Engineer: This site on the glucose-specific EIIA component of the bacterial PTS system mixes acidic side chains with greasy ones, so a binder faces both charge and nonpolar surface.

The target sequence is: MFAIFKSKKHSFNATQNGRLLRMEDVPDDMFSEKMLGDGFAILPSDENVYAPIAGEVTSIYEGSNHCYGICSQDGLEILIHIGIDTVNLKNNAILPKVSLGQKIKENQLIAQVDIEKVRAEQLKLHTMTIITNMEKIKSFHIIEKDQISHGEKVLSYELA

The starting minibinder, 82 residues long, is: GLLPEEKKELRELLAEVRKAKAAGDARGVIRALHRISKIPSMSPELRVDMNNVPVAVHMQGVAANQKAIQEIIEKVEAFGAQ

Here is the predicted structure of the unmutated complex.
């Protein structure tokens, strides 16, 4: 019998429709200097945020709901950070679609963003996908593409 | 061990961590710890520990992580004294 083993791809998918950015191009030094880790960012064109990789939700920032911790099957520790300075939101602009401890699949909806409410606070919508334990990464590559759709593979990696 | 100029840099950055910790300044703690982790002769094991504390501070704030911040300060300071 041929067993269908779908080996886990060493990749992250785009979290949103929008414009793909390198981390160093995010307009905030905490991200652009990679103080929390490395990865990619998207300036989104719509409200939906999807899981870039399968894993388990390990944290959600209470109140603003702007940052989600995920642990992948590979043991990568990931933050999905929605917007810049969005920790200060008090207007329910970001609605979680997952819960702490939930196992999630790649491309699963994890949050929805009320773009008008974020813009009303004059905050930027850049969403960062950050690998916080980069010591586990030997190398990675981000595709050279400006406009992307959610679910497209955007980052491939090799484990150390 | 750290080179003499690296020890000086470490002392200055540790002073920044302590100041930011006392002020409840999460970004200040994160920034200073990040810069300590980039000192070329820094222990690889301590770099791993230093990556975890900034994430916790970012997600939970300085107040919730006072002990973890203090522990990493002490470990890094001891390494720099060798």
């Amino acid at each position: 019998m041929f067993a269908i083993f779908k080996s886990k791809k060493h990749s992250f998918n785009a979290t949103q429709n929008g414009r793909l950015l390198r981390m160093e191009d995010v307009p905030d030094d905490m991200f652009s200097e990679k103080m929390l880790g490395d990865g990619f960012a998207i300036l989104p064109s719509d409200e939906n945020v999807y899981a870039p990789i399968a894993g388990e939700v390990t944290s959600i920032y209470e109140g603003s709901n702007h940052c989600y911790g995920i642990c992948s099957q590979d043991g990568l520790e990931i933050l999905i950070h929605i917007g810049i300075d969005t920790v200060n939101l008090k207007n329910n602009a970001i609605l979680p679609k997952v819960s702490l401890g939930q196992k999630i699949k790649e491309n699963q909806l994890i949050a929805q963003v009320d773009i008008e409410k974020v813009r009303a606070e004059q905050l930027k919508l850049h969403t960062m996908t950050i690998i916080t334990n980069m010591e586990k990464i030997k190398s990675f590559h981000i595709i050279e593409k400006d406009q992307i759709s959610h679910g497209e593979k955007v980052l491939s990696y090799e484990l150390a | 061990g750290l080179l003499p100029e690296e020890k000086k840099e470490l002392r200055e950055l540790l002073a920044e961590v302590r100041k930011a910790k006392a002020a409840g300044d999460a970004r200040g703690v994160i920034r200073a710890l990040h810069r300590i982790s980039k000192i070329p002769s820094m222990s690889p094991e301590l770099r791993v520990d230093m990556n975890n504390v900034p994430v916790a501070v970012h997600m939970q704030g300085v107040a919730a992580n006072q002990k973890a911040i203090q522990e990493i300060i002490e470990k890094v300071e001891a390494f720099g004294a060798q």

Analyst: The binder meets the target with its second and third helices. Every structure and outcome here is computed, with no experiment to confirm it. Each variant is compared with the incumbent, the best design so far.

Engineer: Does H34L, in the binder's helix 2, bring stronger binding than the starting design?

Analyst: No, predicted binding weakens greatly. Histidine lies against target M35 and hydrogen-bonds to the backbone of target E33. Leucine keeps the methionine contact but cannot form that bond, which may explain the loss. The starting design stays.

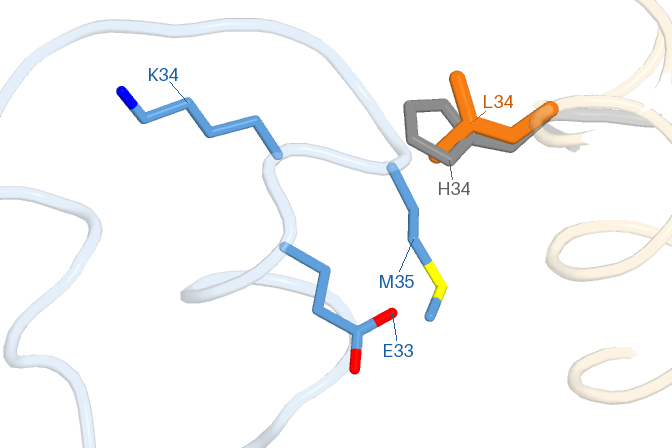
H34L beside target E33, K34 and M35, with the old side chain gray, the new one orange and target residues blue. These views use one predicted model apiece and draw its polar contacts as dashes; only those that persist from model to model count as bonds in the text.

Engineer: Is the R27V variant a weaker or stronger partner?

Analyst: Much weaker, the prediction says. This helix 2 arginine forms salt bridges with target D28 and D29 and rests against target M30. Valine retains only the methionine contact. Binder I30 now touches that methionine too, but apparently cannot make up for the lost charge pairing.

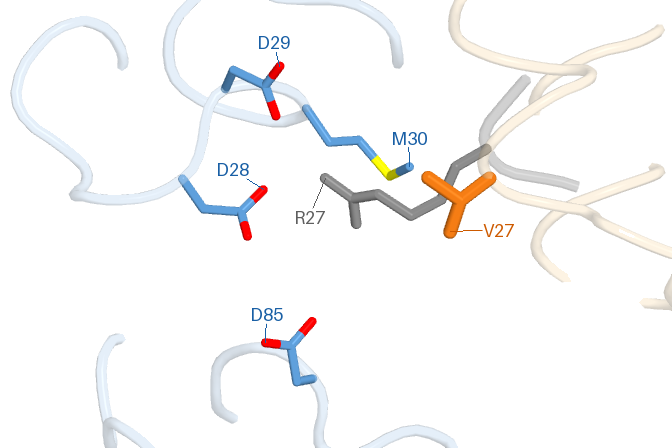
R27V with target D28, D29, M30 and D85.

Engineer: If V55L were made, would binding suffer?

Analyst: Yes, predicted binding suffers. Both valine and leucine meet target T132 from helix 3, so the contacts do not explain the drop. The longer side chain may fit less comfortably.

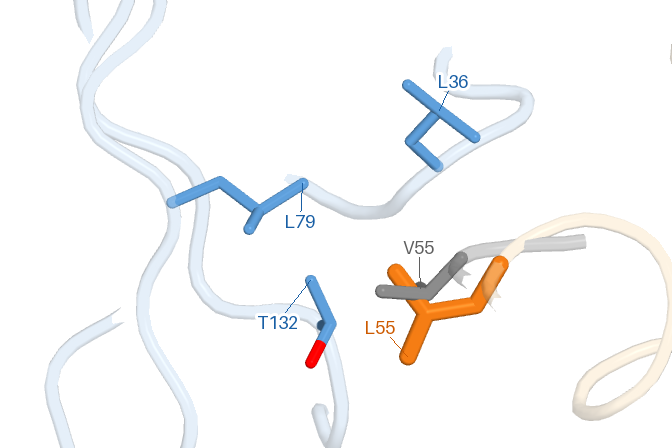
V55L with target L36, L79 and T132.

Engineer: What's the binding verdict on R27N?

Analyst: Unfavorable: far weaker predicted binding. Asparagine still touches target M30, as binder I30 now does, but it is short and neutral, and the salt bridges to target D28 and D29 vanish. Binder R35 also loses its bridge to target E33. Polarity alone seems a poor substitute for arginine.

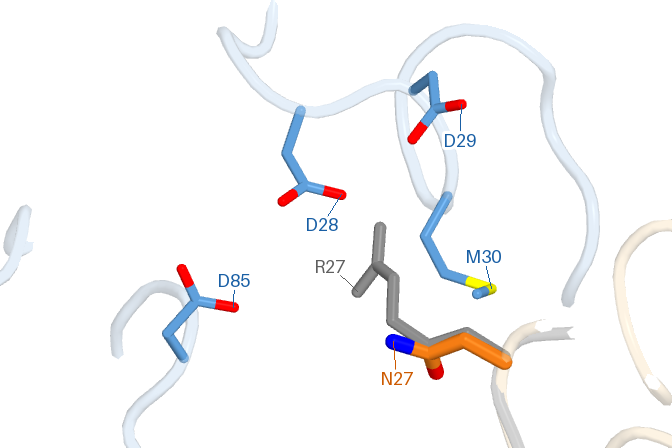
R27N with target D28, D29, M30 and D85.

Engineer: Is R35Y expected to enhance or reduce affinity?

Analyst: It is expected to enhance it. At this helix 2 position, a salt bridge with target E33 gives way to a hydrogen bond with the same residue. Tyrosine is less flexible than arginine and may supply a polar partner at a lower cost in mobility. This variant becomes the incumbent.

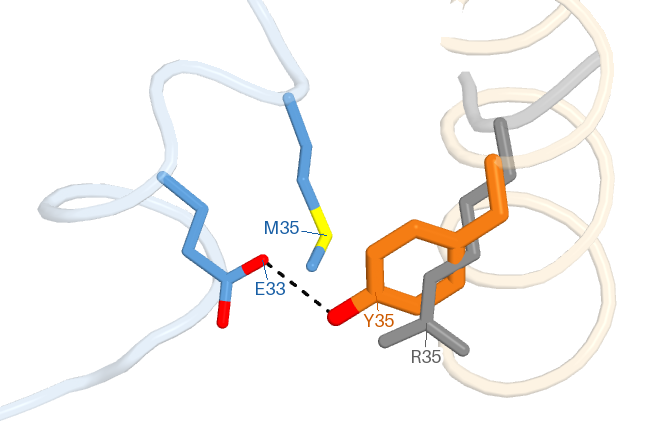
R35Y with target E33 and M35.

Engineer: Imagine a binder that differs from the incumbent only by I30A. How would its affinity compare?

Analyst: Its computed affinity is far lower. In the incumbent, this helix 2 isoleucine nestles against target M30, M35 and L36. Alanine reaches only target M30, probably leaving the greasy patch poorly covered.

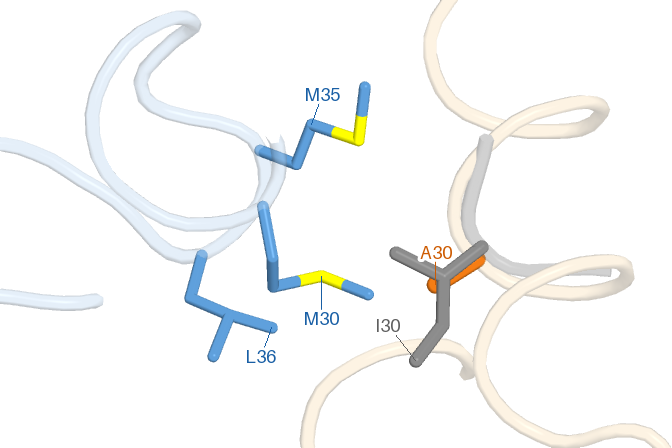
I30A with target M30, M35 and L36.

Engineer: Does F79Y bring stronger binding?

Analyst: No, predicted binding about matches the incumbent's. Neither ring makes lasting contact with the target from helix 4. Elsewhere, binder N51 gains a hydrogen bond to target E135, without evident benefit. The edit is not kept.

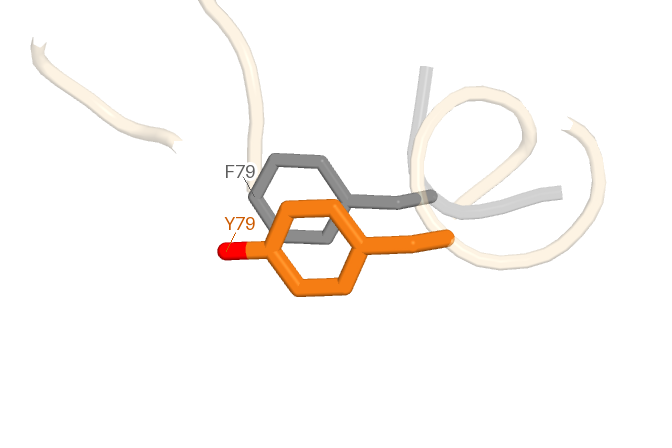
F79Y, with no target residue close enough to draw.

Engineer: Would A23G make a weaker or stronger partner?

Analyst: Apparently neither, in the prediction. This helix 1 position has no persistent contact with the target before or after. Glycine can destabilize a helix, but no effect on binding shows here, and alanine stays.

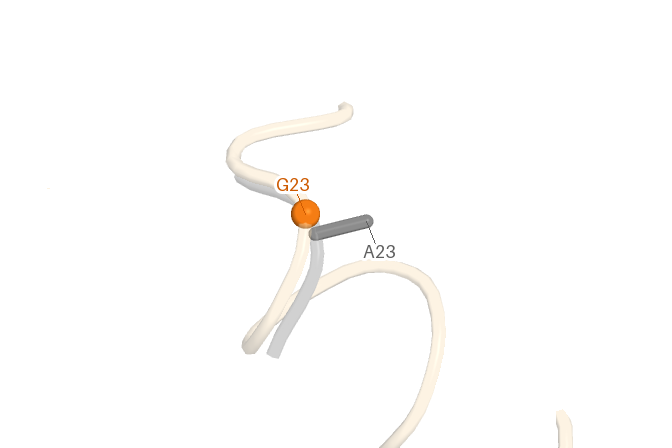
A23G, with no target residue near enough to show.

Engineer: Would binding suffer with R27S?

Analyst: Yes, it is predicted to suffer. Serine gives up the salt bridges to target D28 and D29 and only grazes target M30. It offers neither the charge nor the reach that these acids appear to favor.

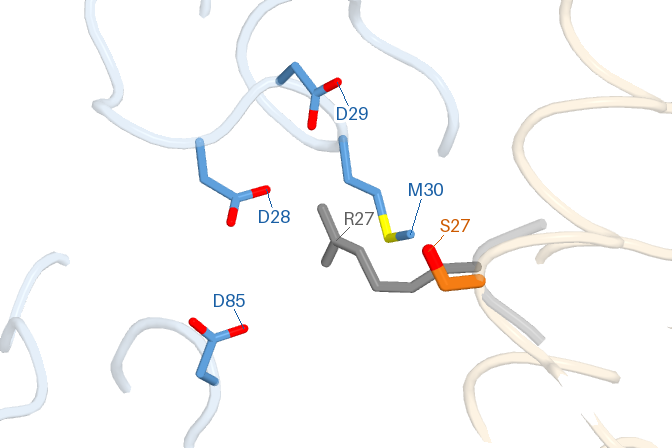
R27S with target D28, D29, M30 and D85.

Engineer: What's the verdict on P54S?

Analyst: Favorable: stronger predicted binding. Proline in helix 3 only brushes target M35 and L36, and serine just skims that leucine. The gains lie nearby: binder V48 now meets target E135, and binder N51 hydrogen-bonds to the backbone of target T132. Removing proline's rigid ring may let the helix settle better against the target. The new incumbent carries R35Y and P54S.

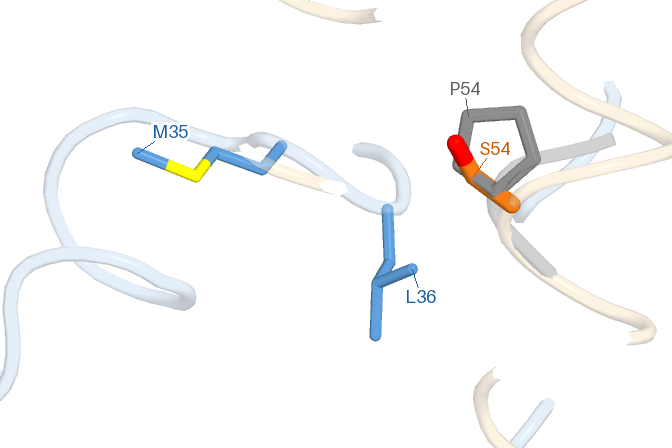
P54S with target M35 and L36.

Engineer: Should we expect H58L to enhance or reduce affinity?

Analyst: It is expected to reduce it sharply. This helix 3 histidine sits against target L36 and H81 and hydrogen-bonds to the latter. With leucine, the complex cannot be modelled reliably, so its new contacts are unknown. The ring's shape, its hydrogen bond or both may help anchor the binder.

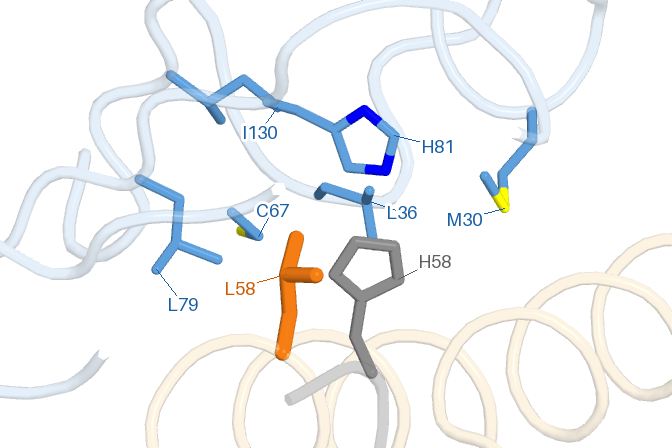
H58L with target M30, L36, C67, L79, H81 and I130.

Engineer: Suppose the only change from the incumbent is R27L. How does affinity compare?

Analyst: Modelled affinity is lower. Leucine preserves contact with target M30 but cannot pair with target D28 and D29, and binder H58 loses its hydrogen bond to target H81. As with valine, asparagine and serine, the missing positive charge is the likely cause.

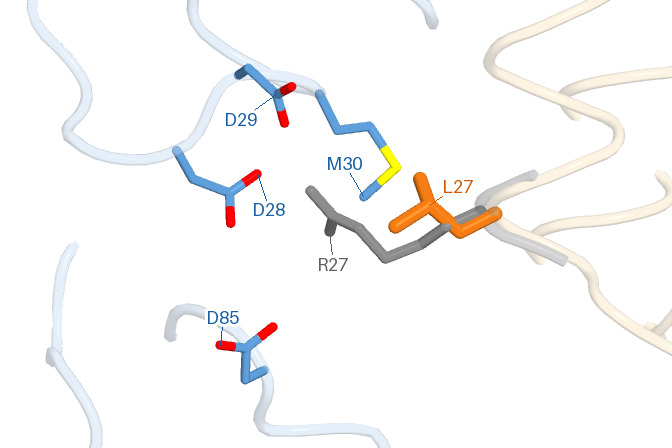
R27L with target D28, D29, M30 and D85.

Engineer: Does V48L strengthen binding?

Analyst: No, computed binding is about the same. Either side chain leans on target E135 from helix 3, and the extra carbon brings no new partner. The incumbent keeps valine.

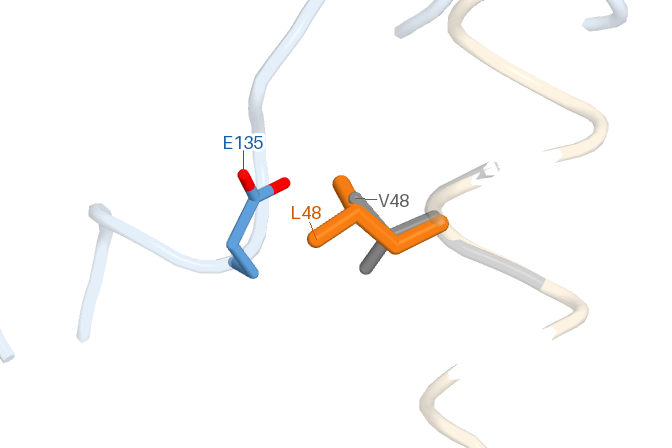
V48L with target E135.

Engineer: Is the V55N variant a weaker or stronger partner?

Analyst: Weaker, by prediction. Asparagine touches target T132 just as valine does, so the contacts again leave the result unexplained. Since nonpolar leucine also loses ground, valine's compact, branched shape may be what suits this spot.

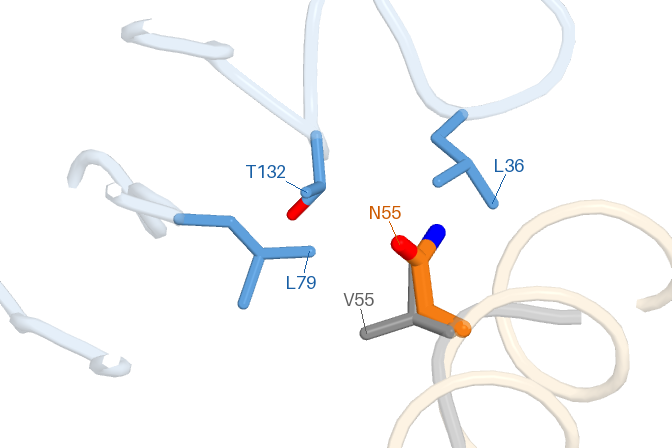
V55N with target L36, L79 and T132.

Engineer: If I72V were made, would binding suffer?

Analyst: No, it is predicted to hold roughly steady. Neither residue engages the target consistently from helix 4, so trimming a carbon has little to disturb at the interface. The incumbent stands.

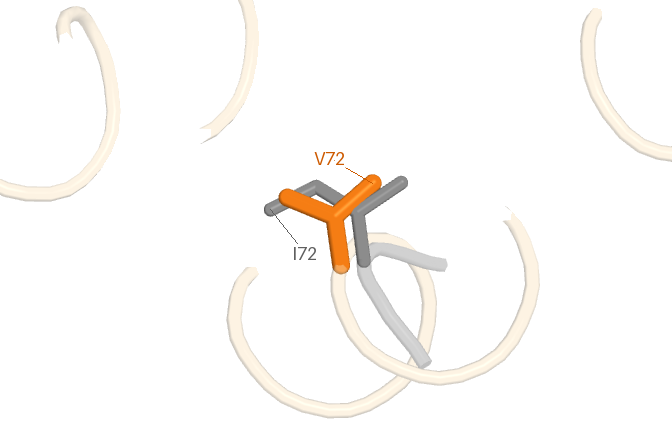
I72V, with no target residue close enough to draw.

Engineer: Which design comes out best overall?

Analyst: The one carrying R35Y and P54S. Its predicted binding is far better than the starting design's, and its interface is modelled with confidence.

Its sequence is: GLLPEEKKELRELLAEVRKAKAAGDARGVIRALHYISKIPSMSPELRVDMNNVSVAVHMQGVAANQKAIQEIIEKVEAFGAQ

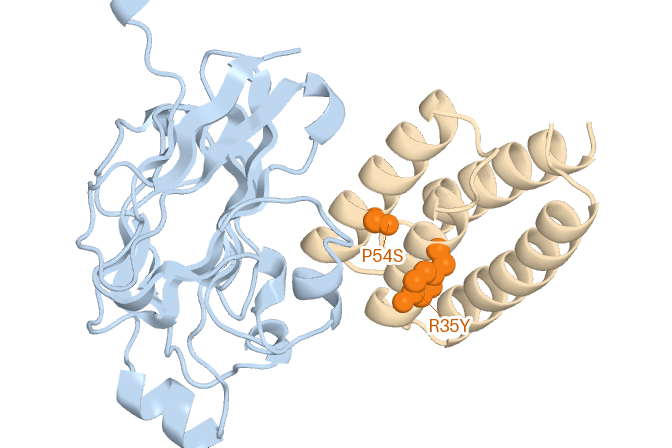
The whole final complex, with the target pale blue, the binder pale orange and side chains that differ from the start as orange spheres.

Engineer: So what does this target want from a binder?

Analyst: On binder helix 2, the predictions favor R27 for its long, positive reach to target D28 and D29, and a bulky nonpolar I30 against target M35 and L36. They prefer tyrosine to arginine at binder position 35, facing target E33. They also prefer histidine to leucine at binder position 34, although its backbone hydrogen bond is absent from the final model, leaving the reason uncertain.

On binder helix 3, they favor H58 bonded to target H81, compact V55 against target T132, and serine over proline at position 54. Binder R31 pairs with target D29, binder N51 bonds to the backbone of target T132, and binder M59 lies against target S59, Y61, C67 and L79, but no variant tests these.

The predictions argue against removing the charge from binder R27, shrinking binder I30 to alanine, replacing either interface histidine with leucine, or swapping binder V55 for leucine or asparagine. The small edits at binder positions 23, 48, 72 and 79 make little predicted difference.